Mutations at the interface of an antibody Fv with a biotin carboxyl carrier protein

The target was the biotin carboxyl carrier protein subunit of acetyl-CoA carboxylase from an unclassified Bradyrhizobium.

Target sequence: MNKQLYARLDGLLYDVCVKAGQKVQTGEVLYVIEAAKSQLSVKAPYSGTISQVRRGAGETLSATDVVMELDAEDAAA

Starting Fv, with heavy chain (HC) and light chain (LC) each numbered sequentially: VH: DVQLQESGPSLVKPSQTLSLTCSVTGDISKVKVASWIRKFPGNRLEYMGYVTNDGKTFYNPSLKSRISITRDTSKNQYYLDLNSVTTEDTATYYCANRNLRYWGQGTLVTVSA VL: DIVLTQSPATLSVTPGNSVSLSCRASQSIDSFLHWYQQKSHESPRLLIKAASRLLSGIPSRFSGSGSGTDFTLSINSVETEDFGMYFCQQYFTANPTFGGGTKLEIK

Predicted structure:
Amino acid sequence: MNKQLYARLDGLLYDVCVKAGQKVQTGEVLYVIEAAKSQLSVKAPYSGTISQVRRGAGETLSATDVVMELDAEDAAA
Amino acid sequence: DVQLQESGPSLVKPSQTLSLTCSVTGDISKVKVASWIRKFPGNRLEYMGYVTNDGKTFYNPSLKSRISITRDTSKNQYYLDLNSVTTEDTATYYCANRNLRYWGQGTLVTVSA
Amino acid sequence: DIVLTQSPATLSVTPGNSVSLSCRASQSIDSFLHWYQQKSHESPRLLIKAASRLLSGIPSRFSGSGSGTDFTLSINSVETEDFGMYFCQQYFTANPTFGGGTKLEIK
């Protein structure tokens, strides 16, 4: 199942830790957002393969921006 | 592939303003936020601040009233101005992206009378 | 400011031997730590991000470990091109800070 991963808060995309085609496990850090004075890790909610990376490091994000897409293999129903 | 390159004078007199340019070529999408970092004699590194392409800045509090970081997005250039320099500002100056993955080659700036 | 203390300041090693370099943070920084190599006349080169994630193109003899306050960079079977300075850098806050460095030199 293809899952869109949103920024979920306004901030700066500090780092993108994975690339398209990369296999990931649940809990693996996918990207880091700088909000206010803190860095926040966004982790994979499911195991799968990163199908697309839509945003790059350094972009200013709104909470509703899609950062990347995950083709989830474990939790697909 | 992205290239960052610092340019500017190598010698600045005390009390003057140190002005440097960072030019970004190649895959400019890798540098949406430009950082400045300096390395003092003795290998101490100091993060100076950043500017985003939409003009938002952060400055290290240790430099706050002396530093200005600006950009010209049409030229893919980023600028450092450091006012009222002393000999203690002698360092190698680097530009980089925000997460410090991509660095320029560095330029040595000496502050001396 | 978060202080990163690197030890030892200098580490002398014969090529082929393995070494570990320490970085200790003054407060927990989770895993928000990068390791850099800087050789003479070069800019810093990012080796490891997020304490343990080896960058593409970096030899597998490099590895990183730790979280919280204590972090280690390990080099298995040091090669002659590995000599130089190594810095840790935290990004737990928006104002990153660097350790004082460890110089890796030939014994």

All structures, and the effect of every mutation, were predicted by computation rather than measured.

The first design put lysine in place of LC Phe32, in CDR-L1, and the target was predicted to find it a tighter partner. The phenylalanine had rested against target Gln39. Lysine preserved that contact and added a hydrogen bond to target Ser41, suggesting that a long side chain with a polar tip suited this polar stretch of strand. Elsewhere, HC Tyr50 gained packing and a hydrogen bond with target Glu34, while LC Tyr91 lost its backbone hydrogen bond to target Gln39. The mutation was carried forward.

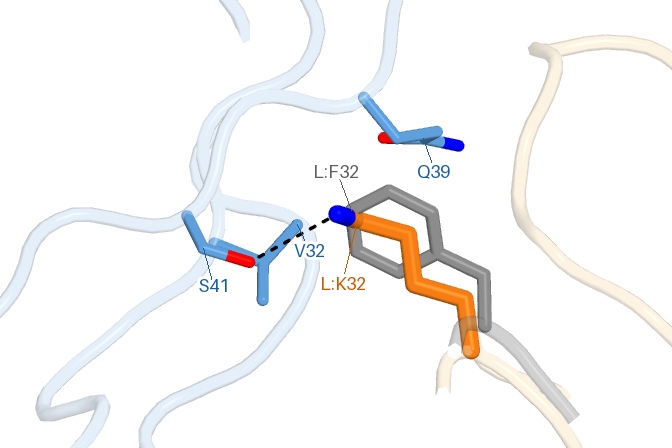
Lysine (orange) in place of LC Phe32 (gray), with target Val32, Gln39 and Ser41 in blue. Dashes in these pictures mark polar contacts in a single prediction; only those that persist from model to model count as bonds in the text.

With serine in place of HC Tyr50 and glycine in place of HC Asp54, both in CDR-H2, the binder was predicted to hold the target far less avidly. The tyrosine had engaged target Glu34, whereas the aspartate only grazed target Thr60. The variant could not be placed reliably on the target. Loss of the tyrosine seemed the likelier cause, although the mutations were not separated, and neither was kept.

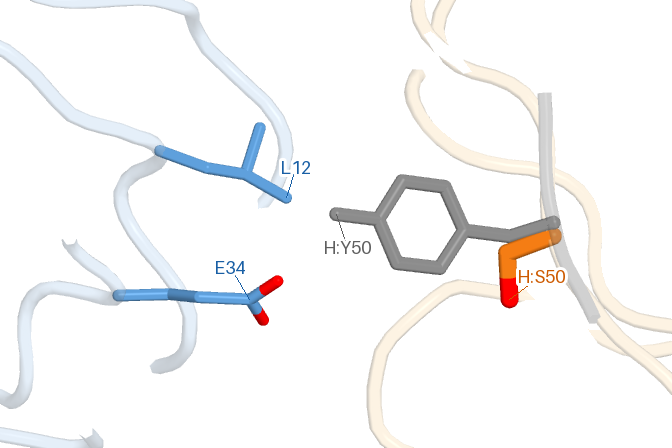
Serine in place of HC Tyr50, laid onto the earlier design's pose beside target Leu12 and Glu34.

A design with tyrosine in place of HC Val33 and tryptophan in place of HC Arg98 was expected to bind much more weakly than the best design so far. The valine, in CDR-H1, had lain against target Leu12 and Gly58. The arginine, in CDR-H3, had contacted target Leu12 and Tyr14 and formed a salt bridge with Glu34. No dependable binding arrangement emerged. The large rings may have crowded the surface around target Leu12, but either alone could have been responsible. Both were discarded.

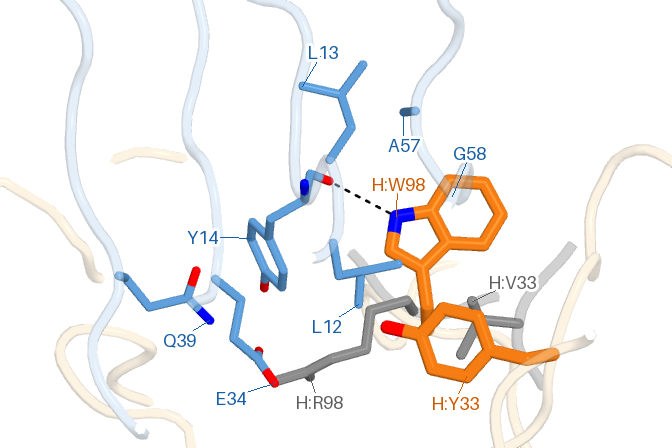
Tyrosine in place of HC Val33 and tryptophan in place of HC Arg98, near target Leu12, Tyr14, Glu34 and Gly58.

Glycine in place of LC Lys49 made the Fv a far looser predicted partner for the target. Although a framework residue, this lysine had formed a salt bridge with target Asp15, and without it the geometry of the complex became uncertain. Glycine offers neither charge nor reach, so the lost ion pair was a plausible cause, perhaps compounded by a more flexible backbone. The lysine was retained.

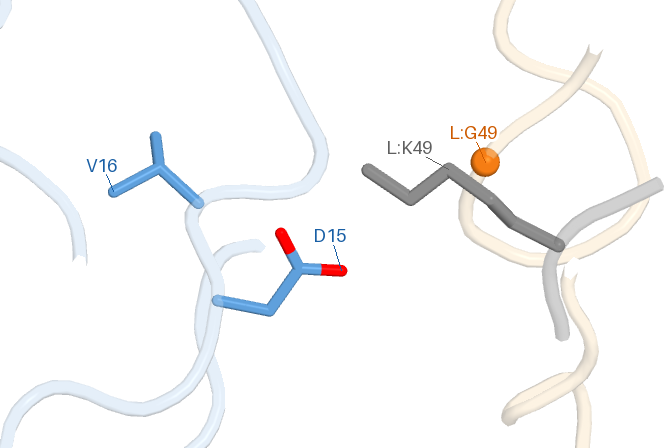
Glycine in place of LC Lys49, with target Asp15 and Val16.

With glycine in place of HC Tyr50 and asparagine in place of HC Arg98, the modelled binding was much less avid. Both original side chains had reached target Glu34, through a hydrogen bond and a salt bridge respectively. The shorter replacements probably left that carboxylate without its partners, but there was no trustworthy structure to confirm this or to apportion the effect. The design was set aside.

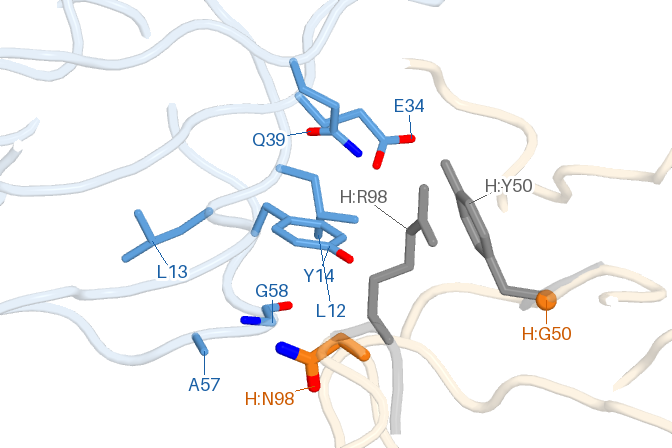
Glycine in place of HC Tyr50 and asparagine in place of HC Arg98, laid onto the earlier design's pose near target Leu12, Tyr14 and Glu34.

Tryptophan in place of HC Tyr50, as a single mutation, was expected to weaken binding greatly relative to the best design so far. The Fv no longer had a well-defined position on the target. Tryptophan is aromatic but bulkier, and lacks the hydroxyl that tyrosine had offered to target Glu34, so an aromatic ring alone appeared insufficient. The mutation was dropped.

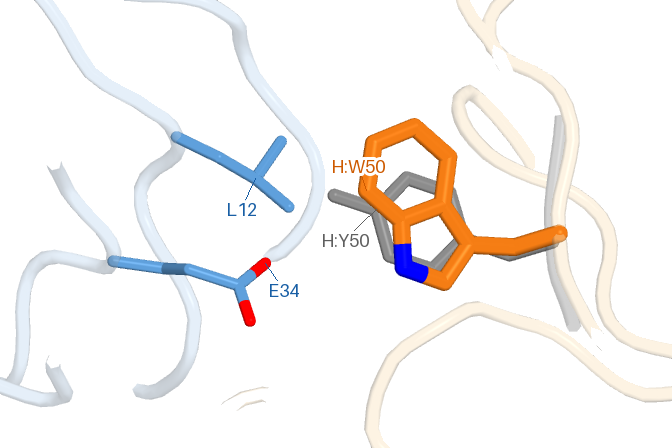
Tryptophan in place of HC Tyr50, with target Leu12 and Glu34.

When aspartate was introduced in place of HC Thr52 and glutamate in place of HC Asp54, the target was predicted to find the Fv a much looser partner. Neither original residue had made substantial contact, and neither replacement engaged the target consistently. HC Asn53 gained a hydrogen bond to target Thr60, but HC Tyr50 lost its hold on target Glu34, and HC Val33 no longer met target Gly58. The harm therefore seemed indirect, possibly because a more acidic CDR-H2 shifted beside an acidic part of the target. Neither mutation was kept.

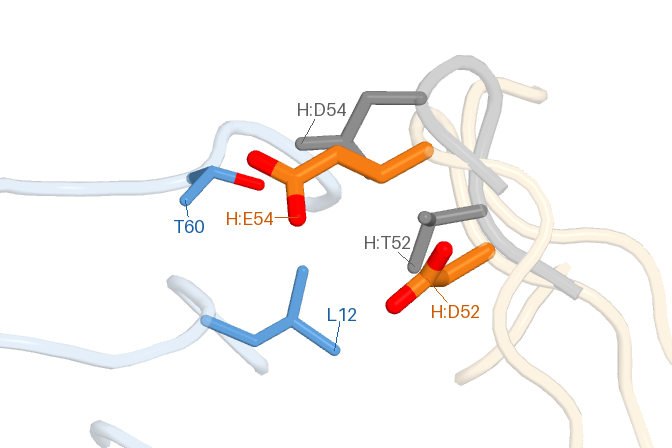
Aspartate in place of HC Thr52 and glutamate in place of HC Asp54, with target Leu12 and Thr60.

With leucine in place of HC Tyr50, the binder was predicted to bind far less avidly. Leucine is hydrophobic but cannot reproduce the hydrogen bond to target Glu34, and no reliable complex was obtained. Together with the tryptophan result, this suggested that the position needed both the shape and the hydroxyl of tyrosine, which stayed in place.

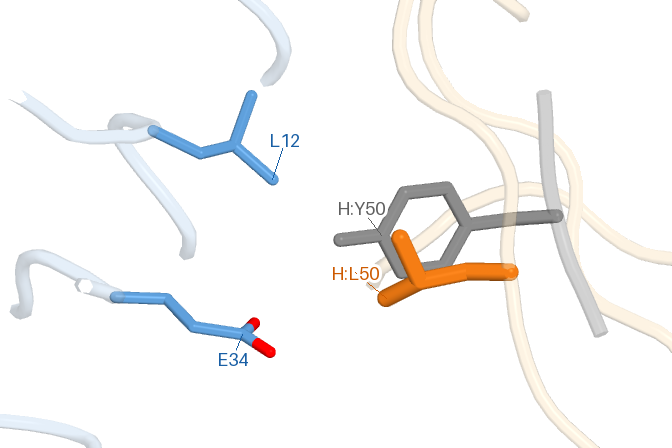
Leucine in place of HC Tyr50, with target Leu12 and Glu34.

A design with tyrosine in place of LC Thr93 and threonine in place of LC Ala94, both in CDR-L3, was expected to bind more tightly than the best design so far. The alanine had sat against target Glu34 and Lys37, sharing a main-chain hydrogen bond with the latter. Threonine kept these contacts and added hydrogen bonds to the backbone of target Ala36 and Lys37. The new tyrosine, like its predecessor, only brushed the target, while LC Phe92 gained a main-chain hydrogen bond with target Gln39. A small hydroxyl side chain plausibly suited the exposed backbone of the target loop, although neither mutation was tested alone. Both were carried forward.

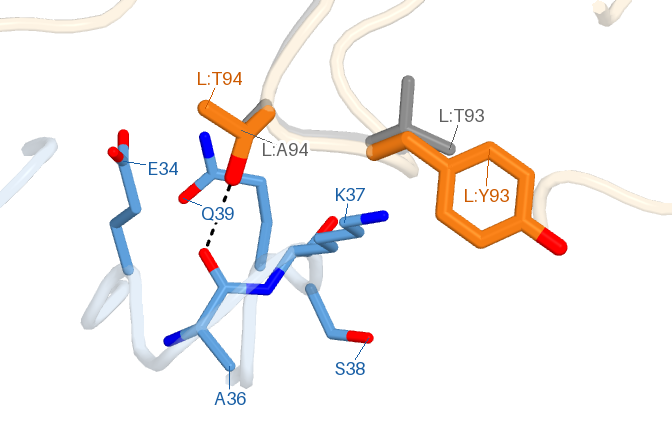
Tyrosine in place of LC Thr93 and threonine in place of LC Ala94, with target Glu34 and Ala36 to Gln39.

Tyrosine in place of LC Phe92 left the Fv an essentially unchanged partner in the prediction. Both residues bonded to target Gln39 backbone to backbone, and the added hydroxyl found no partner on the target. Phenylalanine was retained.

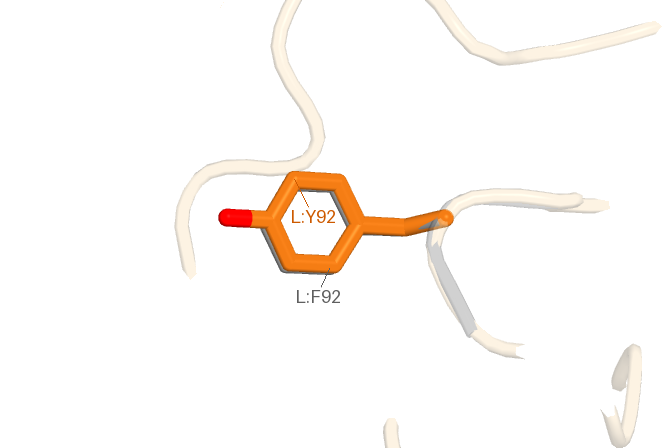
Tyrosine in place of LC Phe92, with no target residue near enough to be drawn.

With tyrosine in place of HC Arg98, the binder was predicted to hold the target more avidly. The salt bridge to target Glu34 gave way to a hydrogen bond, and packing against target Leu12 and Tyr14 extended to Leu13. HC Thr52 also came to rest on target Leu12, while LC Thr94 exchanged its hydrogen bond to the backbone of target Ala36 for one to Glu34. The ring apparently covered this largely hydrophobic strand better than arginine had, while its hydroxyl still satisfied the carboxylate. The mutation was carried forward.

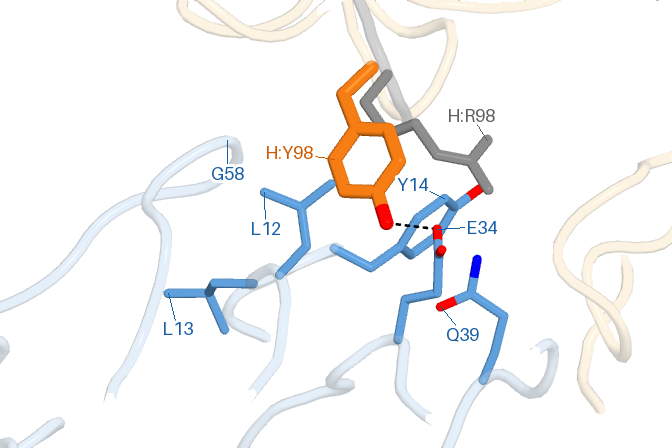
Tyrosine in place of HC Arg98, near target Leu12, Leu13, Tyr14 and Glu34.

A design with valine in place of LC Ile29 and lysine in place of LC Phe92 was expected to bind about as tightly as the best design so far. LC position 29, in CDR-L1, made no lasting contact with either residue present, and the lysine preserved the main-chain bond to target Gln39. LC Tyr93 settled against target Ser38, while LC Lys32 lost a hydrogen bond it had by then formed to the backbone of target Gln39. Neither mutation was adopted.

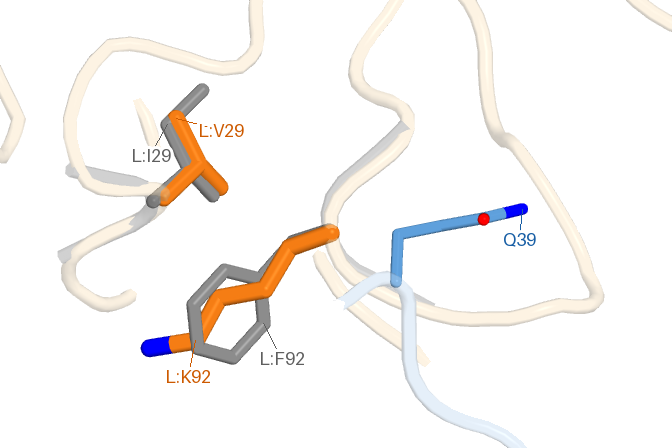
Valine in place of LC Ile29 and lysine in place of LC Phe92, with target Gln39.

Glutamine in place of HC Tyr98, together with valine in place of LC Arg53, gave a far looser predicted partner. Glutamine contacted target Tyr14, Ala57 and Gly58 and bonded to the Tyr14 backbone, but lost the tyrosine's contacts with target Leu12, Leu13 and Glu34. In CDR-L2, the arginine had formed a salt bridge with target Asp15 and had lain against Cys17, bonding to its backbone; valine did none of this. HC Thr52 also left target Leu12, and HC Asn99 lost its bond to the backbone of target Tyr14. Either mutation could have accounted for the decline, and both were rejected.

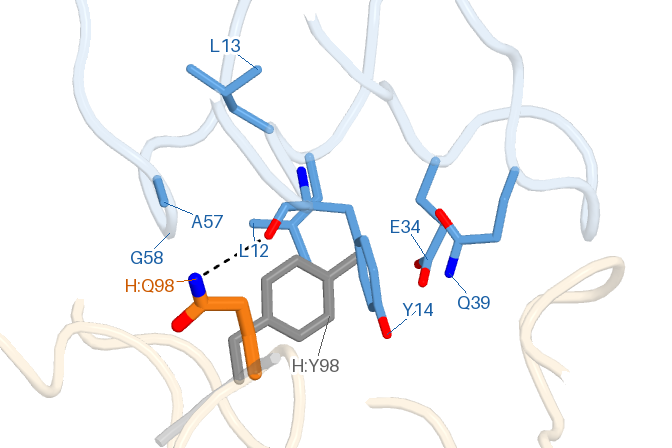
Glutamine in place of HC Tyr98, near target Leu12, Tyr14, Glu34, Ala57 and Gly58.

With lysine in place of LC Phe92 on its own, the binder was predicted to bind much as before. The main-chain bond to target Gln39 persisted, and LC Tyr93 again met target Ser38 without evident benefit. A contact made through the backbone would explain why such different side chains were tolerated. The mutation was not kept.

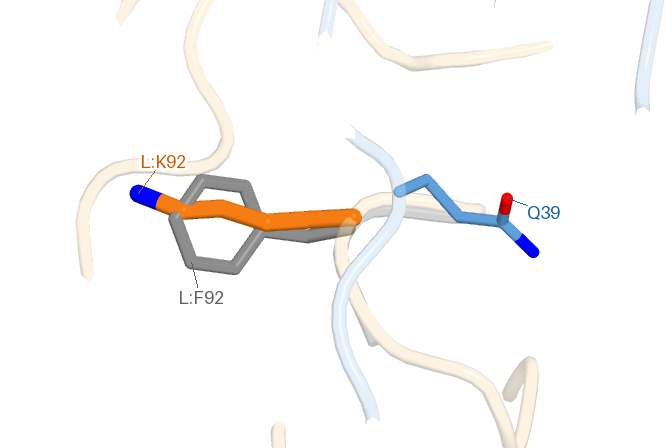
Lysine in place of LC Phe92, with target Gln39.

The design with tyrosine in place of LC Pro96, in CDR-L3, was expected to bind more weakly than the best design so far. Proline had made no consistent contact, whereas tyrosine reached target Tyr14, but LC Lys32 lost its bond to the backbone of target Gln39. The rigidity of proline may have supported the loop, or the larger ring may have displaced its neighbours. Proline was retained.

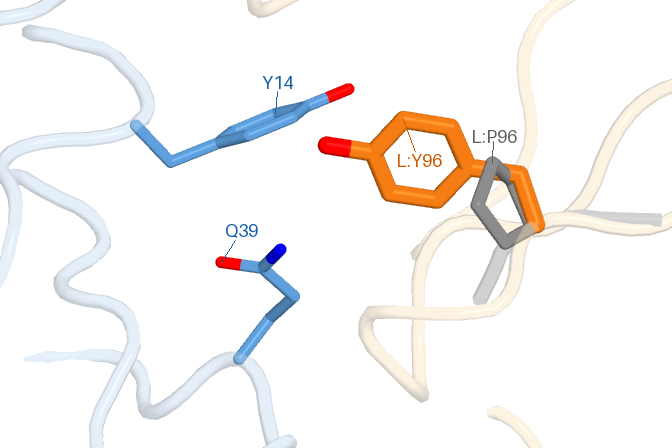
Tyrosine in place of LC Pro96, with target Tyr14 and Gln39.

When lysine was introduced in place of LC Arg53, the target was predicted to find the Fv a roughly unchanged partner. Lysine kept the hydrogen bond to the backbone of target Cys17 but gave up the packing there and the salt bridge to target Asp15. Those contacts thus seemed dispensable, perhaps because LC Lys49 still paired with the aspartate. Arginine remained.

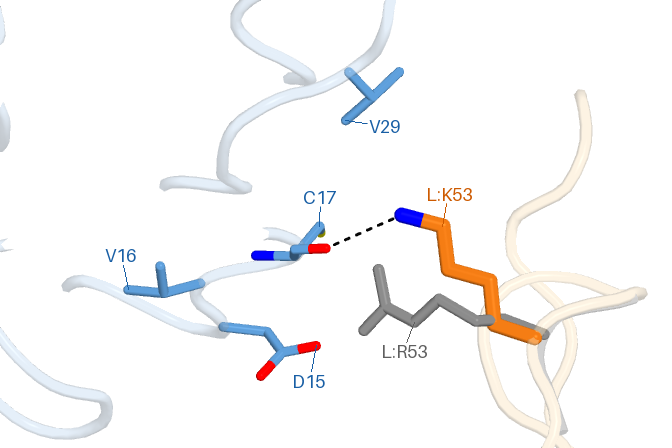
Lysine in place of LC Arg53, near target Asp15, Val16 and Cys17.

The best design overall carried lysine in place of LC Phe32, tyrosine in place of LC Thr93, threonine in place of LC Ala94 and tyrosine in place of HC Arg98. It was predicted to bind far more tightly than the starting Fv, and its interface was modelled with confidence.

Final sequence: VH: DVQLQESGPSLVKPSQTLSLTCSVTGDISKVKVASWIRKFPGNRLEYMGYVTNDGKTFYNPSLKSRISITRDTSKNQYYLDLNSVTTEDTATYYCANYNLRYWGQGTLVTVSA VL: DIVLTQSPATLSVTPGNSVSLSCRASQSIDSKLHWYQQKSHESPRLLIKAASRLLSGIPSRFSGSGSGTDFTLSINSVETEDFGMYFCQQYFYTNPTFGGGTKLEIK

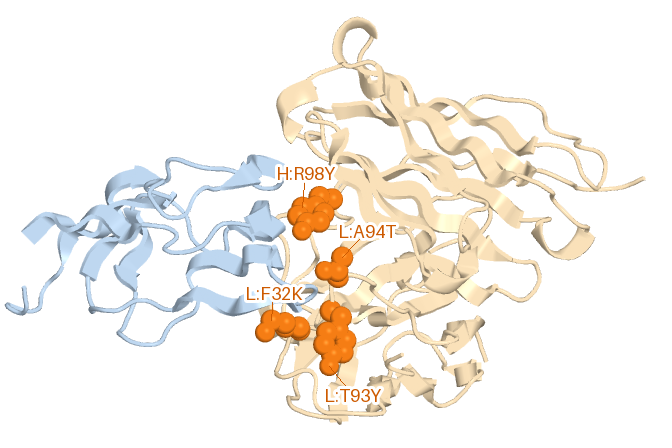
The whole final complex, with the target in pale blue, the binder in pale orange and the side chains that differ from the start as orange spheres.

Taken together, the predictions favored a binder that covered the target strand from Leu12 to Tyr14 and offered hydroxyl groups to target Glu34. HC Tyr50 and HC Tyr98 each did both. Around them, HC Val33, HC Thr52 and LC Tyr91 supplied packing, HC Asn99 and LC His34 formed hydrogen bonds with target Tyr14, and HC Lys32 paired with target Glu59, although none of these was mutated alone. Elsewhere, the predictions favored lysine at LC 49 opposite target Asp15, lysine at LC 32 beside target Gln39 and Ser41, and either arginine or lysine at LC 53 to reach the backbone of target Cys17. Threonine at LC 94, introduced together with LC Tyr93, appeared to suit the loop around target Lys37.

LC 92, which bound through its backbone, accepted aromatic and basic side chains alike. The predictions disfavored every replacement tried for HC Tyr50, removal of the LC Lys49 side chain, and a bulky ring in place of LC Pro96. They also disfavored the paired acidic mutations in CDR-H2 and the designs with tryptophan, asparagine or glutamine at HC 98, though each of the latter carried a second mutation that may have contributed.